The target is the protein component of ribonuclease P from Gammaproteobacteria: MIKISQKFIKSSRIQRAEDFRKTFQQGEKQKRGGLVVYVKPNDLGFARVGLVISKKIVPNAINRNRLKRLIRESFRLNQQRLPDVDIIVVVTRRSLYNNQVFLCDLDKQWSSLAISYNRA

The starting binder is a nanobody (VHH) of 118 residues: EVQLVESGGGVVQPGRSLRLSCAASGFNLRFYSMHWVRQAPGKGLEWIGNIGSAGSTNYNPSLKSLVTISRDDSTNTLYLQMNSLRAEDTAIYYCARIKPLRPDNAYWGKGTLVTVSS

Here is the predicted structure of the unmutated complex.
């Protein structure tokens, strides 16, 4: 088993504004339901996730925080089957407040990415 | 299913160059960190280098001037170019898909033997 030091393990979140900006500007856009994702290859060896949930789309801060938690947990459970890409998840529809429906939409998005980028 | 098949090995004379190929199926290799690793007879695994999803390459410092890793996205094929081959380069050469967070989920090819002999 290869041991990886803490210096080589980065957060699974896109934290730097520059990386966020590059993914928006250079990434491939995929739209599915009330979600839009921007996807850009990275050289980190694992997928990372960034979130965009605007006050205009989801005005209630409690709901925004809830959706952020759902996206992050869903990503964590699916990260290993995803390619080595930075992913920005943009919530574009106000009516995604039902947890079960939202998680189903996320799972479909992860599956679409896995299929699209794992085809030979 | 994920498969990796190395080819291009064989017997070569010292000082010559050789290009190895790794054909990938079941995934799009351009979206993963792809690695070359070798194992000389009776020795442990020696990491040669990698090419990341965004195209950056990293090499074992002891081999950096002698090897080049590239890929052809249209044929889903990874390459290892080796120059100025020496007897100590005799080894089984493997390609691998490795994620640092889940090294237990690595995928390895069966390897291709390169013998450098006068």
């Amino acid at each position: 088993m290869i041991k990886i030091s803490q210096k080589f393990i980065k957060s699974s979140r896109i934290q730097r504004a520059e990386d966020f900006r590059k993914t928006f500007q250079q990434g491939e856009k995929q739209k599915r339901g009330g979600l839009v994702v921007y996807v850009k290859p990275n050289d980190l060896g694992f997928a990372r996730v960034g979130l965009v949930i605007s006050k205009k789309i989801v005005p209630n801060a409690i709901n925004r925080n809830r959706l952020k938690r759902l996206i992050r947990e869903s990503f964590r459970l699916n990260q290993q089957r995803l390619p080595d890409v930075d992913i920005i998840v943009v919530v574009t529809r106000r009516s995604l407040y039902n947890n079960q429906v939202f998680l189903c939409d996320l799972d479909k998005q992860w599956s679409s990415l896995a299929i699209s980028y794992n085809r030979a | 299913e994920v498969q990796l098949v190395e080819s291009g090995g064989g017997v070569v004379q010292p000082g010559r160059s050789l290009r190895l190929s790794c054909a990938a199926s079941g995934f799009n290799l351009r979206f993963y960190s792809m690695h070359w690793v070798r194992q000389a007879p009776g020795k442990g695994l020696e990491w040669i280098g990698n090419i990341g999803s965004a195209g950056s390459t990293n090499y074992n410092p002891s081999l950096k001037s002698l090897v080049t890793i590239s890929r052809d996205d249209s044929t889903n094929t990874l390459y290892l170019q080796m120059n100025s081959l020496r007897a100590e380069d005799t080894a089984i050469y493997y390609c691998a898909r490795i994620k640092p967070l889940r090294p237990d989920n690595a995928y390895w090819g069966k390897g291709t033997l390169v013998t450098v002999s006068s």

The site includes two target loops, Asn42 to Phe46 and Leu82 to Asp84, along with nearby Pro41 and the helical residues Gln80, Tyr117 and Asn118. The binder's CDR1 lies against target Asp84, Tyr117 and Asn118, its CDR2 faces target Asn42 and Asp43, and its CDR3 reaches target Gly45, Phe46 and Gln80. Both chains are numbered sequentially, without an antibody numbering scheme, and residues belong to the binder unless marked as the target's. Every structure and every effect on binding described here comes from computation rather than measurement.

Round 1 makes the substitution Arg102→His in CDR3, where the arginine rests against target Gln80. The change is predicted to be tolerated, with no clear gain. Histidine keeps the contact and adds a hydrogen bond to the same glutamine, which may only replace bonds that both would otherwise make with water. The starting sequence remains the working design, the one on which the next variant is built.

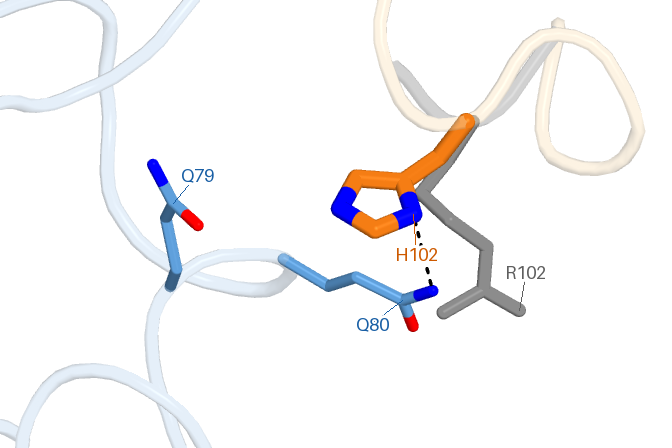
Arg102→His beside target Gln79 and Gln80, with the old side chain in gray, the new one in orange and target residues in blue. The close-ups each come from a single predicted structure, whose polar contacts are dashed; the text counts only contacts that most of the models share.

Round 2 combines Asn28→Glu + Lys99→Ser. Asn28 in CDR1 only grazes the target's C-terminal end, while Lys99 in CDR3 forms a salt bridge with target Asp84 and a hydrogen bond to the backbone of target Leu82. The variant ranks worse and is set aside. Neither new residue can be placed reliably. Losing the lysine's charge is a plausible cause, but this pair cannot separate the two effects.

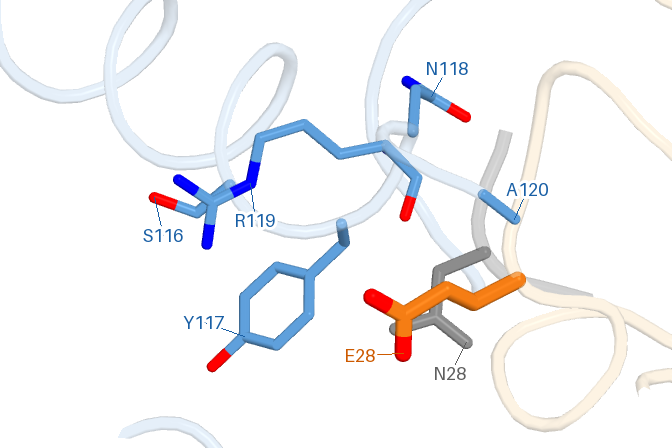
Asn28→Glu near target residues Ser116 to Ala120.

Round 3 tries Ser53→Ala in CDR2. The serine's backbone hydrogen-bonds to target Asn42 and Asp43, and its side chain touches target Asp84 and bonds to that residue's backbone. The modelled interface improves, and Ala53 enters the working design. The bonds to target Asn42 and Asp43 survive, while the contacts with target Asp84 go, as does the contact between Ala54 and target Pro41. These losses do not explain a gain; perhaps burying the hydroxyl costs more than its hydrogen bond returns.

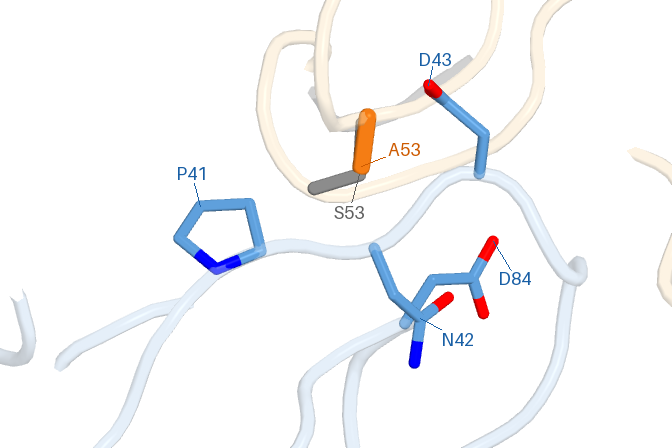
Ser53→Ala with target Pro41, Asn42, Asp43 and Asp84.

Round 4 makes Lys99→Ile alone, replacing the side chain that bonds to target Leu82 and Asp84. This is predicted to be highly damaging, and the model settles on no dependable pose. Isoleucine has neither a charge nor a side-chain hydrogen-bond donor, so it probably leaves the target's carboxylate and backbone carbonyl without a partner. Lys99 stays.

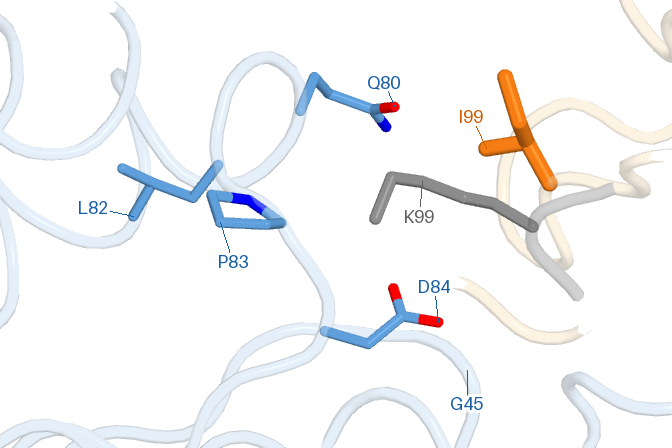
Lys99→Ile among target Gly45, Gln80, Leu82, Pro83 and Asp84.

Round 5 introduces Ala54→Val in CDR2, where alanine sits against target Asn42 and uses its backbone to bond with target Asn42 and Asp43. The variant is expected to be a weaker binder and is not kept. Valine touches target Pro41, Asn42 and Asp43, and framework Trp108 gains contact with target Ile2, but the backbone bond to target Asn42 disappears. The branched side chain may push the two backbones out of alignment, at a cost that extra packing does not repay.

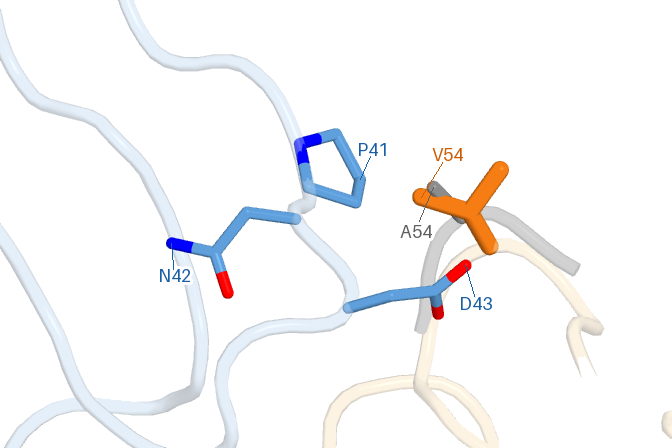
Ala54→Val next to target Pro41, Asn42 and Asp43.

Round 6 pairs Phe31→Lys + Gly52→Arg. Phe31 in CDR1 lies against target Pro41 and Tyr117 and shares a backbone hydrogen bond with target Asp84; Gly52 in CDR2 scarcely reaches target Asn42 and Asp43. The predicted effect is strongly negative, and the pair is dropped. The new contacts are too uncertain to describe. Removing an aromatic ring from a nonpolar patch could be responsible, as could crowding a long side chain into a glycine's place.

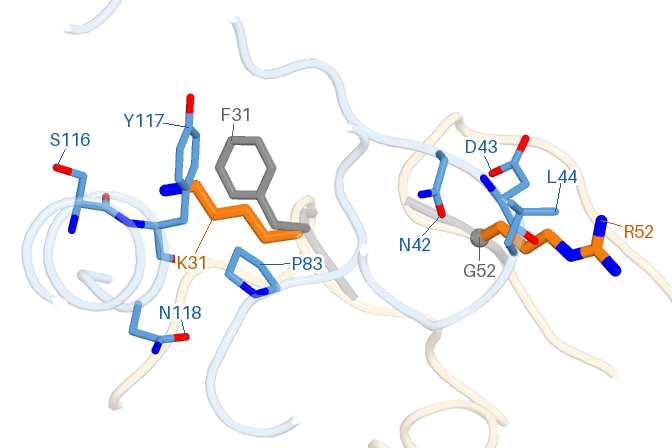
Phe31→Lys + Gly52→Arg laid onto the earlier design's pose, with target Asn42, Asp43, Pro83 and Tyr117.

Round 7 tests Ala54→His, again at the alanine whose backbone bonds to target Asn42 and Asp43. It ranks far worse than the working design and yields no trustworthy pose. Taken with valine, the result suggests that an imidazole ring is too bulky where the two backbones approach so closely.

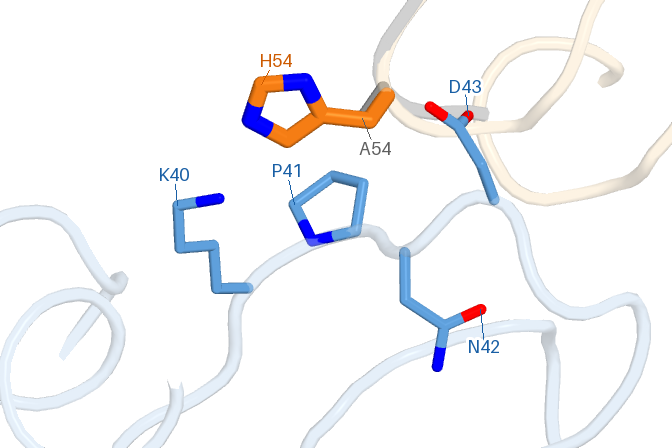
Ala54→His alongside target residues Lys40 to Asp43.

Round 8 reverses a charge with Lys99→Glu, at the residue that pairs with target Asp84 and bonds to target Leu82. A much weaker binder is expected, so lysine is retained. The glutamate's position is unresolved, but in the original arrangement it would bring a negative charge toward the target's aspartate, presumably turning attraction into repulsion.

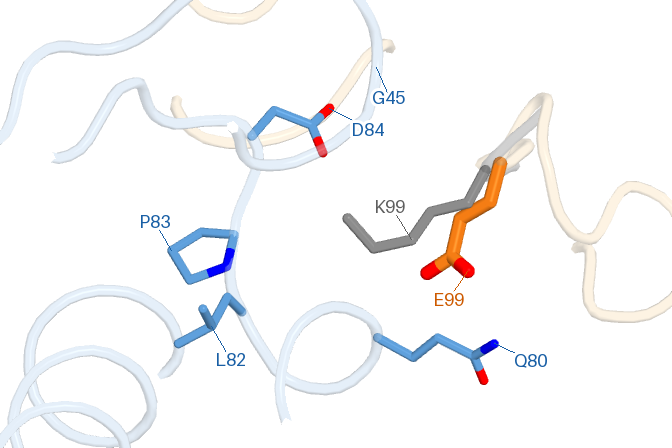
Lys99→Glu with target Gly45, Gln80, Leu82, Pro83 and Asp84.

Round 9 applies Ala53→Lys + Lys99→Val. Ala53 makes backbone bonds to target Asn42 and Asp43, and Lys99 holds target Leu82 and Asp84. The modelled interface deteriorates sharply, with neither replacement placed convincingly, and both are discarded. Valine likely shares isoleucine's shortcomings at position 99. A lysine at 53 does not rescue the variant, although its own effect is unknown.

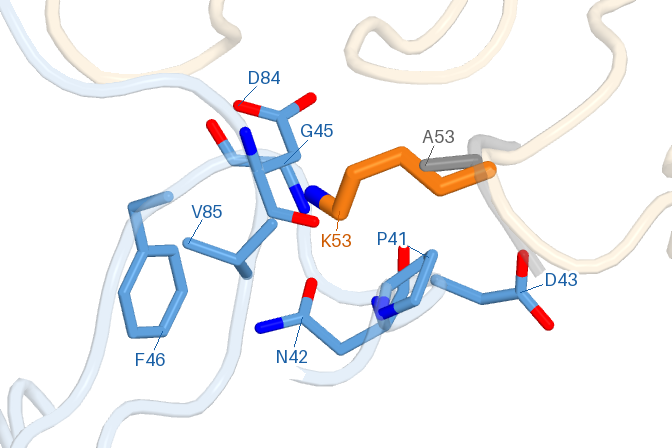
Ala53→Lys laid onto the earlier design's pose, near target Asn42, Asp43, Asp84 and Val85.

Round 10 changes CDR3 with Pro100→Met + Ala106→Ser. Pro100 touches target Gly45, whereas Ala106 has no consistent contact with the target. The pair is predicted to be advantageous, and both join the working design. Met100 still touches target Gly45 and now makes a backbone-to-backbone hydrogen bond with it, while Ser106 finds no regular partner. Proline lacks an amide hydrogen and restricts the backbone, so replacing it may be what permits this bond. Neither substitution is tested alone, however, and the credit cannot be assigned.

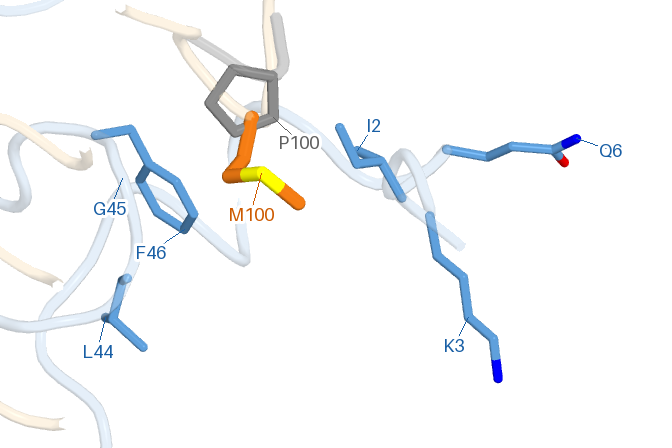
Pro100→Met near target Ile2, Gln6, Leu44, Gly45 and Phe46.

Round 11 makes Ala54→Thr, where alanine still lies against target Asn42 and bonds to target Asn42 and Asp43. The predicted effect is negative and large, and no reliable pose emerges. Threonine branches close to the backbone as valine does, and its hydroxyl apparently does not offset the added bulk. Ala54 is kept.

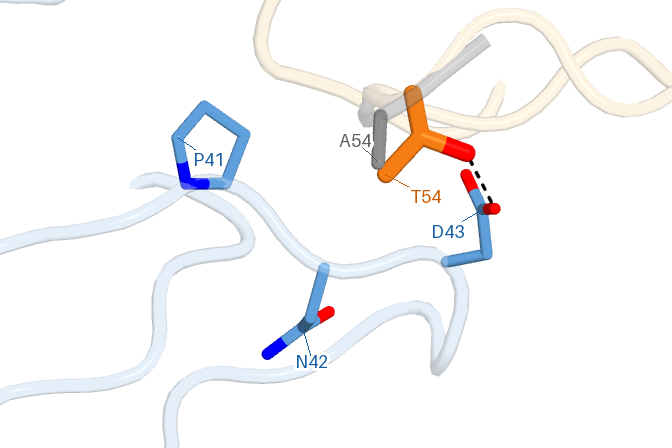
Ala54→Thr beside target Pro41, Asn42 and Asp43.

Round 12 tries Ala54→Arg, putting a positive charge on the residue whose backbone meets target Asn42 and Asp43. This variant ranks far worse and is rejected. Arginine forms a salt bridge with target Asp43 and spreads over target Pro41 and Asn42, but it also approaches the like charge of target Lys40. Its backbone bond to target Asn42 is missing, and Ser56 loses both packing and a backbone bond with target Asp43. One new salt bridge seems a poor exchange for that network.

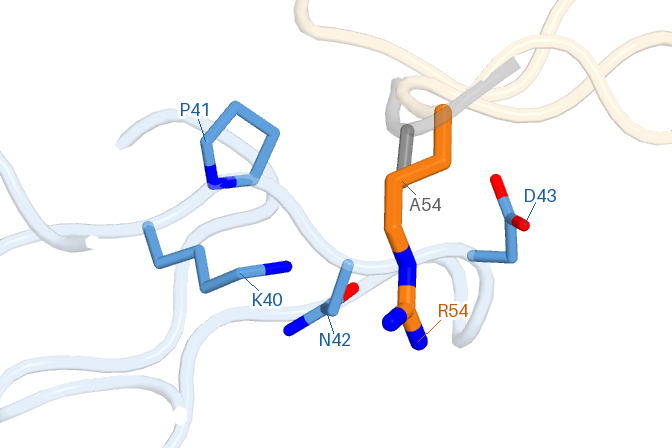
Ala54→Arg with target Lys40, Pro41, Asn42 and Asp43.

Round 13 turns to CDR1 with Tyr32→Glu. The tyrosine leans on target Pro83 and hydrogen-bonds to target Asn118. The substitution is predicted to be severely damaging and is not adopted. The resulting pose is uncertain, but glutamate offers no flat ring to cover the proline, and its charge may be unwelcome near target Asp84.

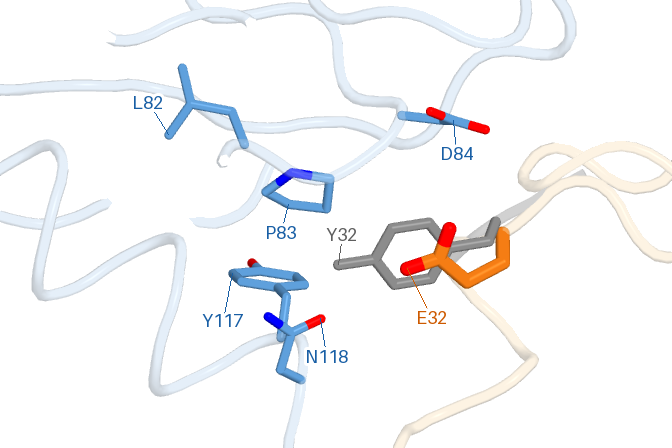
Tyr32→Glu among target Pro83, Asp84, Tyr117 and Asn118.

Round 14 tests Tyr32→Asn, a neutral replacement for the same partner of target Pro83 and Asn118. Again a far weaker binder is expected, and Tyr32 remains. Asparagine only brushes target Asp84, Tyr117 and Asn118, reproducing neither of the tyrosine's interactions. Since charged and neutral replacements both fare badly, the loss of ring surface and reach is the likelier common cause.

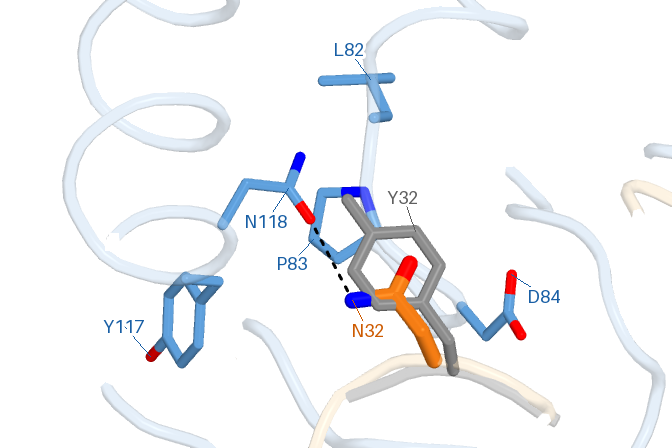
Tyr32→Asn near target Leu82, Pro83, Asp84, Tyr117 and Asn118.

Round 15 makes Leu101→Asn in CDR3, where leucine rests on target Phe46. The modelled interface improves greatly, and Asn101 is carried into the working design. Asparagine rests on the same phenylalanine, so the contacts do not account for the difference. One possibility is that a polar amide suits a partly exposed position better than a hydrophobic side chain does.

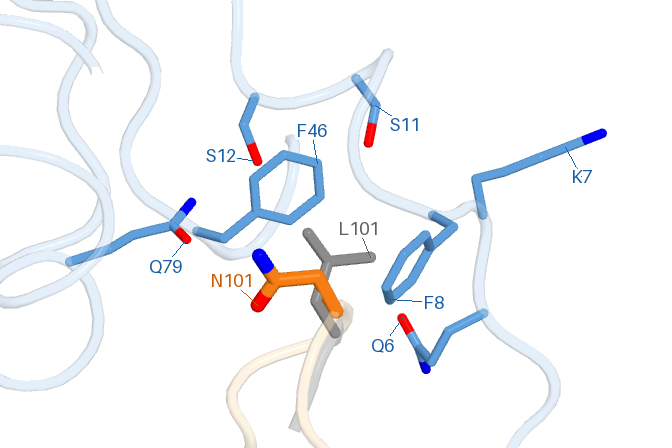
Leu101→Asn with target Gln6, Phe8, Ser12, Phe46 and Gln79.

Round 16 introduces Pro103→Glu at a CDR3 position that has no lasting contact with the target. The predicted effect is about neutral, and the working design keeps its proline. Glutamate reaches target Gln6 but gains no hydrogen bond or salt bridge there, and such a peripheral touch probably contributes little.

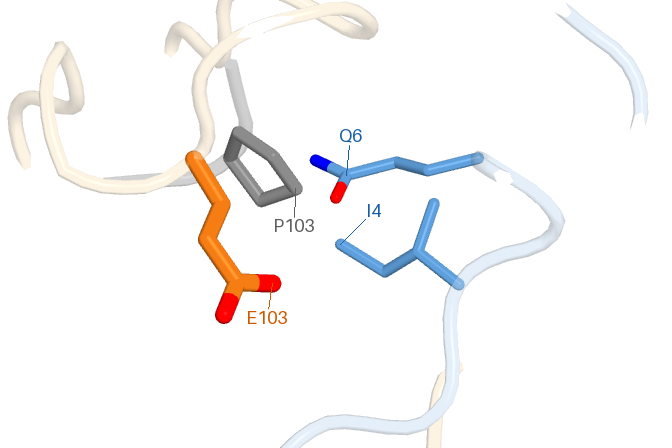
Pro103→Glu beside target Ile4 and Gln6.

Round 17 combines Phe31→Asn + Gly55→Pro. Phe31 covers target Pro41 and Tyr117 and bonds to the backbone of target Asp84, while the backbone of Gly55 in CDR2 bonds to target Asp43. The variant ranks much worse and is abandoned. The binder shifts, and neither new residue stays in contact with the target. Met100 picks up target Phe8, but Asn28 leaves target Asn118, Ala54 loses its backbone bond to target Asn42, and Ser56 no longer packs against target Asp43. Both the missing ring and proline's inability to donate a backbone hydrogen bond could contribute.

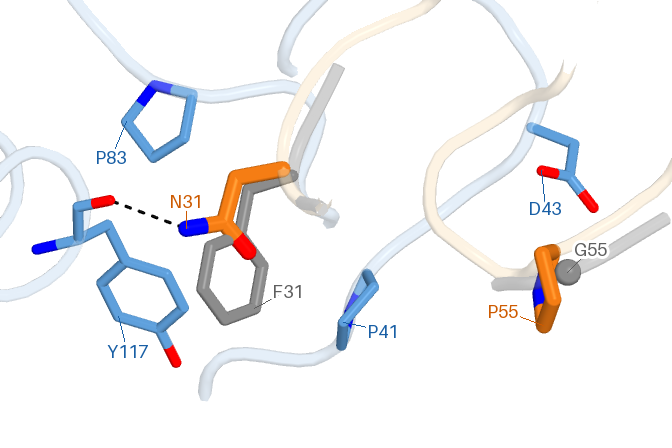
Phe31→Asn + Gly55→Pro with target Pro41, Asp43, Pro83 and Tyr117.

Round 18 makes Gly52→Ile, at the glycine that only skims target Asn42 and Asp43. The modelled interface deteriorates markedly, so glycine stays. Isoleucine gains contact with target Asp43, but Ala53 loses its backbone bonds to target Asn42 and Asp43, and Ala54 loses its bond to target Asp43. The side chain appears to act as a wedge, showing how a residue with little contact can matter by leaving room for its neighbours.

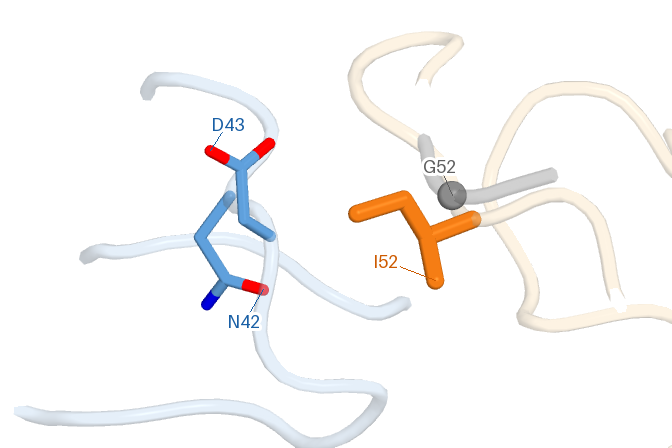
Gly52→Ile next to target Asn42 and Asp43.

The best design overall carries Ser53→Ala + Pro100→Met + Leu101→Asn + Ala106→Ser. It ranks far better than the start, and its interface is predicted with confidence. Its sequence is: EVQLVESGGGVVQPGRSLRLSCAASGFNLRFYSMHWVRQAPGKGLEWIGNIGAAGSTNYNPSLKSLVTISRDDSTNTLYLQMNSLRAEDTAIYYCARIKMNRPDNSYWGKGTLVTVSS

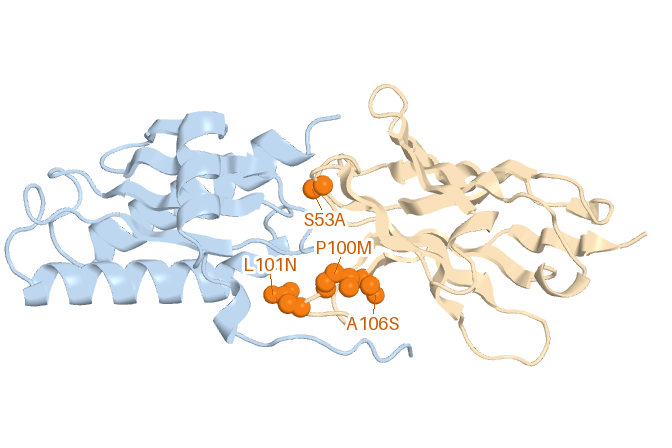
The whole final complex, with the target in pale blue, the binder in pale orange and the side chains that differ from the start as orange spheres.

Against this target, the predictions favor a binder that lays a compact CDR2 along target Asn42 and Asp43. Gly52 leaves room, while Ala53, Ala54, Gly55 and Ser56 supply hydrogen bonds, mostly from the backbone. They also favor a lysine at 99 to satisfy target Asp84 and the backbone of target Leu82, and aromatic side chains in CDR1, with Phe31 on target Pro41 and Tyr117 and Tyr32 spanning target Pro83 and Asn118.

In the rest of CDR3, the preferred model places a small polar asparagine at 101 against target Phe46. Methionine at 100, tested only together with Ser106, bonds to the backbone of target Gly45 and joins Ile98 against target Ile4, while framework Leu45 and Trp108 cover target Ile2. Positions 102 and 103 each tolerate the one alternative tried. The predictions argue against larger side chains at 52 or 54, loss or reversal of the positive charge at 99, and short polar replacements for Tyr32. On the less direct evidence of paired substitutions, they also disfavor polar residues at 31 and proline at 55. Above all, they disfavor gaining a side-chain contact at the expense of the backbone hydrogen bonds to target Asn42 and Asp43.